# Substitutions in a minibinder against profilin

The target was profilin.

Target sequence: MAEHFEAPPFIPGGQDAKMLDEAEAESLYFMDALKMNQLQNLLHDALISTAHVAQCAIVRRKDCSVSACSVGFTLYTDQIQMLLDAFKNPPQTREEGLYFEDKQYKCVRADKNSIYAKSARKGLVLVKTTTLLLVATYTDNMYPSVCVEATEKLADYFKDKGK

Starting binder sequence: SIMRAHMKFADAAMKFQKDGSPSSIENLLKTAENVAEKVPAKILAQAADIVLSKKKMEKFKKELAASKSPKNQKLLKAIEAQ

Backbone model:
């Protein structure tokens, strides 16, 4: 039986494998809920509220999981991996662009931590931090520079917290 | 309940993060002291780290250091340890 905090590969079960009493278990549950709520608030307050970000998400790089996303923005693991792969060879990404949602995007800029790409009047902004990938999109009536600035600023916030 | 004590602290921290006013930091300090009987300082420190920016955390640490409350001094030490 495995538990989250003290288990060896296998676990001794019971209180010793995971030294939680009911209060500590409630605290950990609340902490996870608090973290998720804060990420959604950050997406809304930092990106969506600008009116220049159409969809956005915060992704954990280690496992390609979506930690938070705007309503209706679905990113699958293989899409996320492809976006992360674009950072592995920036010169190639600058030359070839990248595919996203069945559309070829021309790369405007690519370096170690940031990729900006466009397809007509739509755009994609990708910014890495130590543990996260931020994904933001914009469309016809949105200013790309505002989307980029907001996304980079949010990435800086996470970098300042060691994320 | 312990969950309600956590929620009171997190709510106070969120209000301080949002507006930064003298009354919001005063309320956060009072709430921290009030919930200290039920919520371990390590847990309060983790909640503060989740909610507060670096700037607001530094202000909170300054106010905790100025507090004469042993409970707030214990919370300060827990924050500094993480």
């Amino acid at each position: 039986m495995a538990e989250h905090f003290e288990a060896p590969p296998f676990i001794p079960g019971g209180q010793d494998a995971k030294m939680l009493d009911e209060a500590e278990a409630e605290s950990l549950y609340f902490m996870d809920a608090l973290k998720m709520n804060q990420l959604q608030n950050l997406l809304h307050d930092a990106l969506i509220s600008t009116a220049h970000v159409a969809q956005c998400a915060i992704v954990r790089r280690k496992d390609c999981s979506v930690s938070a996303c705007s309503v209706g923005f679905t990113l699958y693991t293989d899409q996320i991996q492809m976006l992360l792969d674009a950072f592995k060879n920036p010169p190639q990404t600058r030359e070839e662009g990248l595919y996203f949602e069945d559309k070829q995007y021309k790369c405007v800029r690519a370096d170690k931590n940031s990729i900006y790409a466009k397809s007509a009047r739509k755009g994609l902004v990708l910014v890495k931090t130590t543990t996260l990938l931020l994904v933001a999109t914009y469309t016809d009536n949105m200013y790309p520079s505002v989307c980029v600035e907001a996304t980079e600023k949010l990435a800086d916030y996470f970098k300042d917290k060691g994320k | 309940s312990i969950m309600r004590a956590h929620m009171k602290f997190a709510d106070a921290a969120m209000k301080f993060q949002k507006d930064g006013s003298p009354s919001s930091i005063e309320n956060l300090l009072k709430t921290a002291e009030n919930v200290a009987e039920k919520v371990p300082a390590k847990i309060l420190a983790q909640a503060a780290d989740i909610v507060l920016s670096k700037k607001k955390m530094e202000k909170f640490k300054k106010e905790l250091a100025a507090s004469k409350s042993p409970k707030n001094q214990k919370l300060l030490k827990a924050i500094e340890a993480q």

Every structure and binding effect described here was computed, not measured.

## K71->R

Binder K71 sat in helix 5, and its contacts were unknown because the starting design could not be placed reliably on the target. The K71->R variant's predicted engagement with the target intensified greatly, and it became the incumbent. R71 made no lasting contact with profilin, so the contacts did not explain the gain.

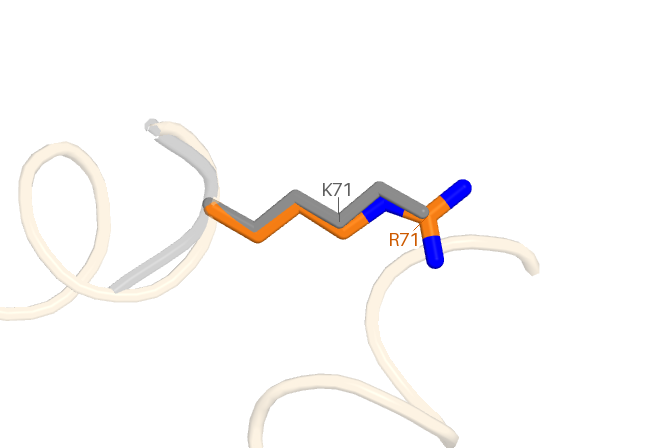
K71->R, with the old binder laid onto the new pose, the old side chain gray and the new one orange; target residues, blue in other views, are too distant to appear. Dashes in these pictures mark polar contacts in a single prediction; the text counts only contacts that most of the models share.

## D11->N

Binder D11, in helix 1, lay against target H4 and hydrogen-bonded to it. As a variant of the incumbent, D11->N was predicted to be a stronger binder, and it was carried forward. N11 touched target H4 and F5 and formed a hydrogen bond to the F5 backbone. Elsewhere, binder M7 gained contact with target F30, and binder S53 with target Y157. A neutral amide, able to donate a hydrogen bond, probably suited this acidic stretch of profilin better than a carboxylate did.

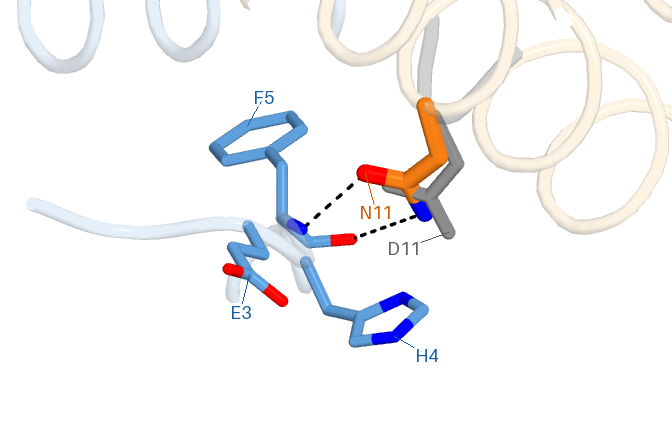
D11->N beside target E3, H4 and F5.

## I2->W

Binder I2, at the start of helix 1, rested against target E26. When I2->W was evaluated, the result was a far looser predicted binder than the incumbent. The variant had no dependable placement on the target. The indole may have been too bulky for this edge of the interface.

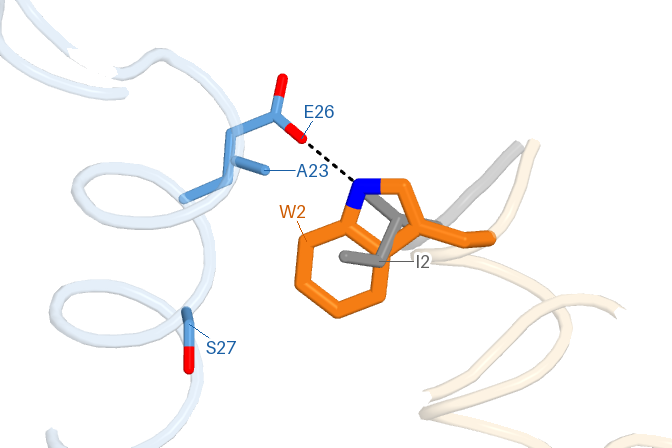
I2->W with target A23, E26 and S27.

## N11->F

Binder N11 touched target H4 and F5 from helix 1 and hydrogen-bonded to the F5 backbone. The N11->F variant's modelled engagement faded sharply, so asparagine stayed. The complex was too uncertain for contacts to be read. Phenylalanine lacks the hydrogen-bonding groups of both aspartate and asparagine, which suggested that the site favored a small polar side chain.

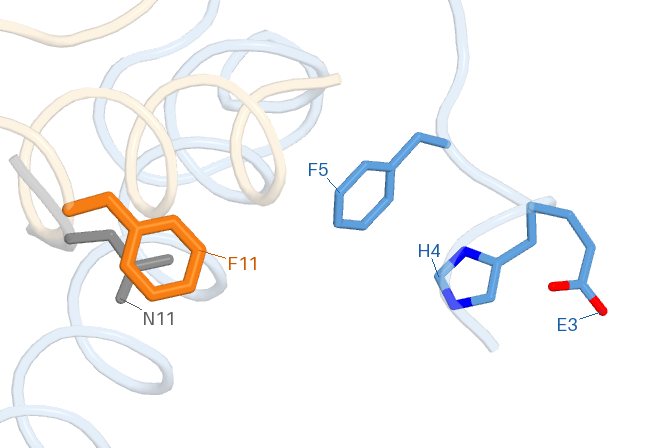
N11->F near target E3, H4 and F5.

## M3->F

Binder M3, in helix 1, lay against target E26 and F30. Set against the incumbent, M3->F was computed to be a much weaker binder and was dropped. F3 still reached both residues, added target P9, F10 and Y29, and made a backbone hydrogen bond to target E26. These wider contacts did not account for the loss, although a rigid ring may have fitted less comfortably than flexible methionine.

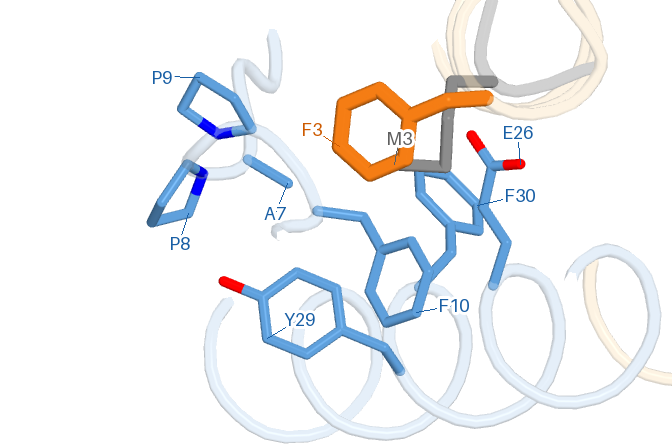
M3->F among target P9, F10, E26, Y29 and F30.

## Q82->L

Binder Q82, the last residue of the chain, sat in a loop with no persistent target contact. With Q82->L, the resulting binder was predicted to hold about as tightly as the incumbent, which was retained. L82 also stayed clear of profilin, probably leaving the change in polarity little to act on.

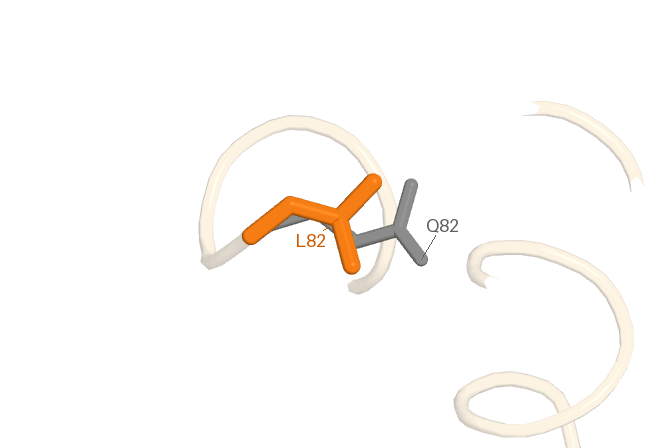
Q82->L, with no target residue near enough to be drawn.

## I50->F

Binder I50, in helix 3, nestled among target M31, L34, K35 and Q38, and its backbone hydrogen-bonded to target K161. The I50->F variant's predicted engagement fell steeply, and isoleucine was kept. No trustworthy binding arrangement emerged. The branched aliphatic side chain presumably matched this patch of target helix in a way that a larger, flat ring could not.

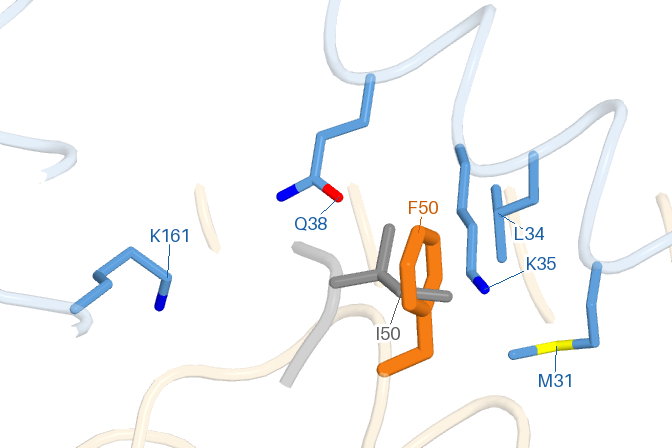
I50->F with target M31, L34, K35, Q38 and K161.

## M3->R

This substitution put a positive charge at binder M3, the helix 1 residue touching target E26 and F30. As a variant of the incumbent, M3->R was a far weaker binder in the prediction and was set aside. R3 hydrogen-bonded to the backbone of target A7 but kept neither of methionine's contacts, and binder M7 lost touch with target F30. The polar bond was apparently poor compensation for the nonpolar packing around that ring.

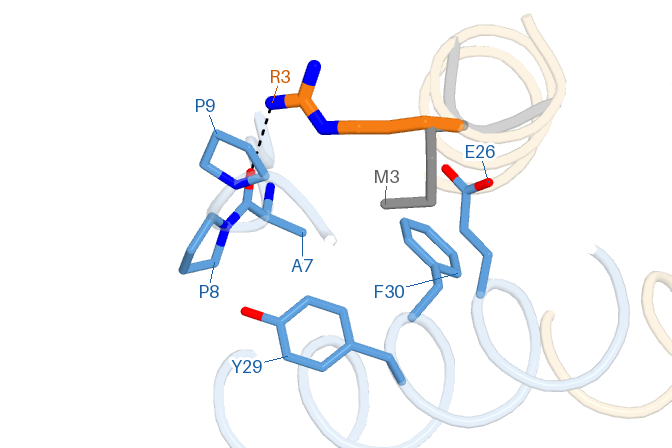
M3->R with target A7, E26, Y29 and F30.

## H6->Y

Binder H6, in helix 1, hydrogen-bonded to target S27 and leaned against both S27 and F30. Evaluation of H6->Y gave a binder expected to be much looser than the incumbent, so histidine remained. The variant's position on profilin was unresolved. Tyrosine carries its polar group farther out, and it may have been unable to bond to the serine while fitting beside the target's ring.

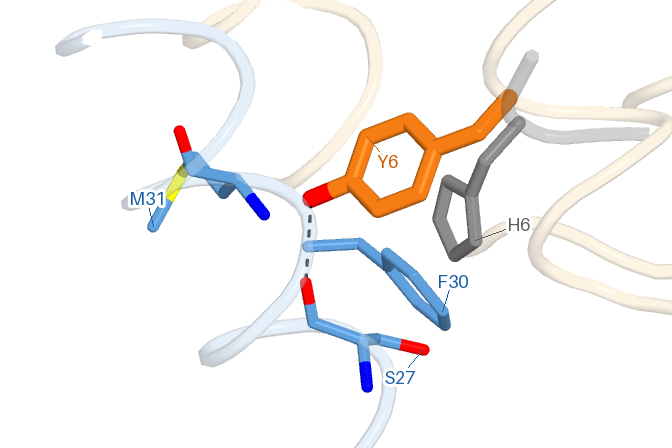
H6->Y beside target S27, F30 and M31.

## M3->H

Here an imidazole replaced binder M3, which met target E26 and F30 from helix 1. The M3->H variant's computed engagement faded, and the incumbent stood. H3 touched target A7 and made a backbone hydrogen bond to target E26 but did not reach F30, while binder I43 gained contact with target M31. The loss was plain, though smaller than with phenylalanine or arginine. Together, these variants suggested that the position needed a side chain both flexible and nonpolar.

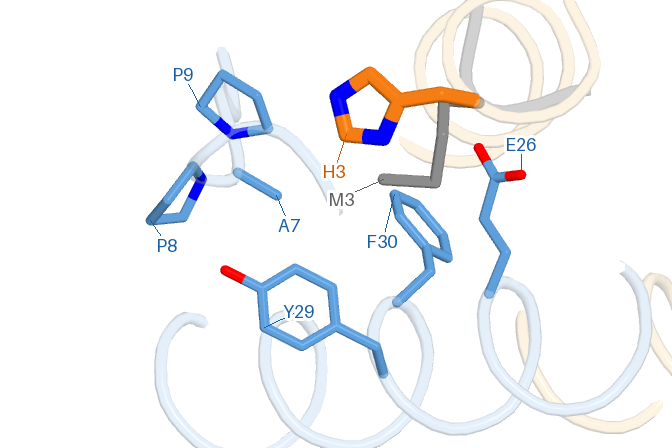
M3->H near target A7, E26, Y29 and F30.

## K18->A

Binder K18, near the end of helix 1, formed a salt bridge with target E3. Relative to the incumbent, K18->A was modelled as a much weaker binder and was not kept. A18 had no stable target partner. Binder M7 also lost target E6, and binder N11 lost its contact with target H4 and its bond to the F5 backbone. The lysine may therefore have helped hold profilin's whole N-terminal loop along the helix.

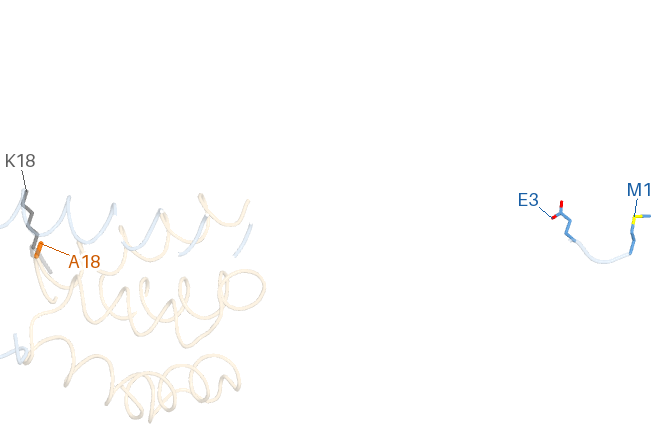
K18->A with target M1 and E3.

## K18->V

Binder K18, the salt-bridge partner of target E3, was next exchanged for a branched nonpolar residue. With K18->V under evaluation, predicted binding was far looser than the incumbent's, and lysine stayed. No reliable complex was obtained. Valine, like alanine, is short and uncharged, so the loss of reach and charge was a plausible common cause.

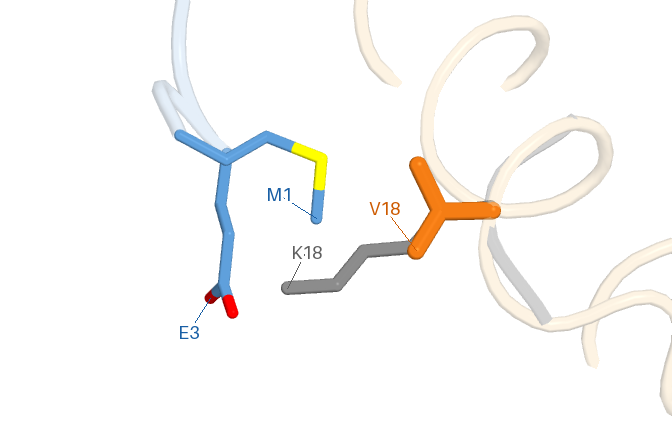
K18->V, with the variant laid onto the earlier design's pose, near target M1 and E3.

## M7->Q + A47->I

Binder M7, in helix 1, touched target E6 and F30, while binder A47, in helix 3, touched target M31. The M7->Q + A47->I variant's predicted engagement intensified, and it became the incumbent.

Q7 kept methionine's partners, and I47 reached target F30 as well as M31. Binder Q46 gained contact with target M31, whereas binder I2 lost target E26. Isoleucine may have filled space over the nonpolar patch, and glutamine may have suited the polar edge beside target E6. Neither substitution was tested alone, so the gain could be assigned only to the pair.

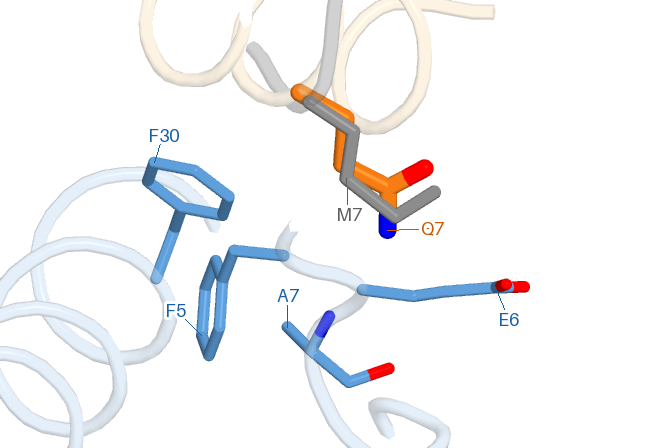
M7->Q among target F5, E6, A7 and F30.

## M14->I

Binder M14, in helix 1, contacted target E3, F5 and Q38. As a variant of the incumbent, M14->I was predicted to be about equally effective and was not adopted. I14 retained target E3 and Q38 but no longer met F5. The site seemed to tolerate a shorter nonpolar side chain.

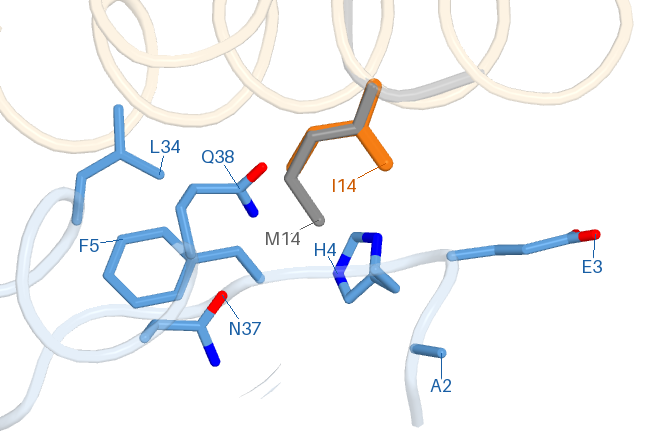
M14->I with target E3, F5, Q38 and their neighbors.

## K15->H + K54->H

Binder K15, in helix 1, only grazed target E3, and binder K54, in helix 4, rested against target D160. When K15->H + K54->H was evaluated, computed binding was about as tight as the incumbent's, and both lysines stayed.

H15 lay against target E3 and hydrogen-bonded to it, while H54 kept the contact with target D160. Binder M14 gained target H4 but lost Q38, and binder I47 lost target M31. Gains and losses may have balanced, though the separate effects of the substitutions remained unknown.

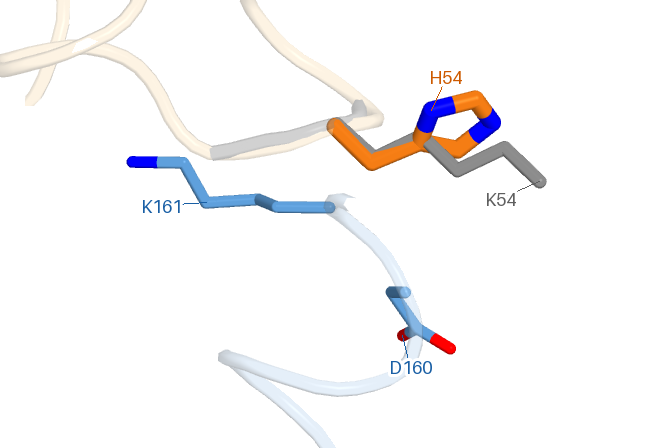
K54->H beside target D160 and K161.

## I43->V

Binder I43, in helix 3, sat against target S27 and M31. The I43->V variant's predicted engagement remained roughly steady, leaving the incumbent in place. V43 kept the same partners, which suggested that isoleucine's extra carbon was dispensable. Farther away, binder M14 lost contact with target E3 and F5, and binder K18 with target E3, at no evident cost.

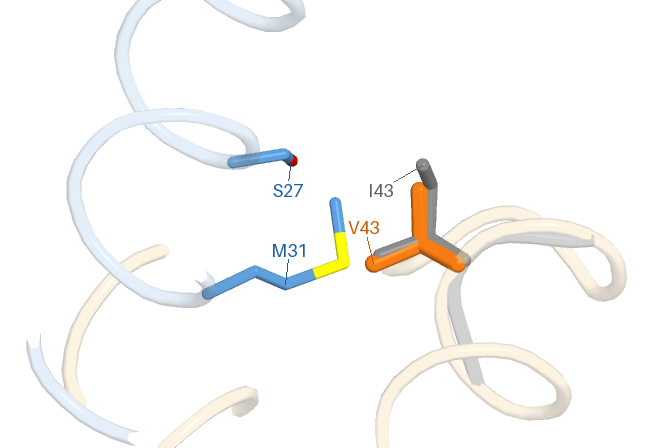
I43->V with target S27 and M31.

## The final design: K71->R + D11->N + M7->Q + A47->I

The best design overall carried these four substitutions. It was predicted to bind far better than the start, and its interface was modelled with confidence.

Final binder sequence: SIMRAHQKFANAAMKFQKDGSPSSIENLLKTAENVAEKVPAKILAQIADIVLSKKKMEKFKKELAASKSPRNQKLLKAIEAQ

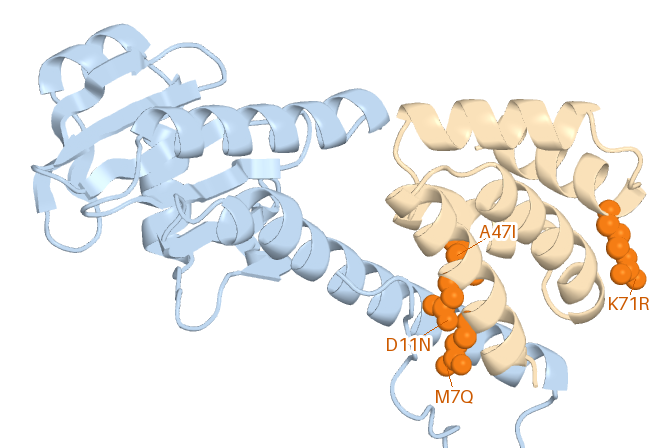
The whole final complex, with the target pale blue, the binder pale orange and the side chains that differ from the start as orange spheres.

## What the predictions favored against profilin

Binder helices 1 and 3 carried most of the interface, covering a nonpolar patch formed by target F30, M31 and L34. On helix 1, the predictions favored flexible methionine at position 3 and, at position 6, a histidine bonded to target S27, with binder Q7 and A10 also meeting the patch. On helix 3, they favored aliphatic side chains: isoleucine at 50, isoleucine or valine at 43, and isoleucine at 47 when paired with glutamine at 7.

Along profilin's N-terminal loop, the preference was for a neutral amide at binder position 11, bonded to the backbone of target F5, and a long, positive side chain at 18. In the final design, binder K18 still touched target E3, but its salt bridge was with target D45. On the other flank, the backbones of binder D49 and L52 bonded to target K161, while binder S53 and K54 met target Y157 and D160. Arginine was favored at binder position 71 for reasons the contacts did not reveal.

There was latitude for isoleucine at binder position 14, leucine at 82, and histidines at 15 and 54 together. The predictions argued against short nonpolar residues at 18, charged or polar replacements at 3, and large aromatic rings at 2, 3, 6, 11 and 50, even where a ring touched more of the target.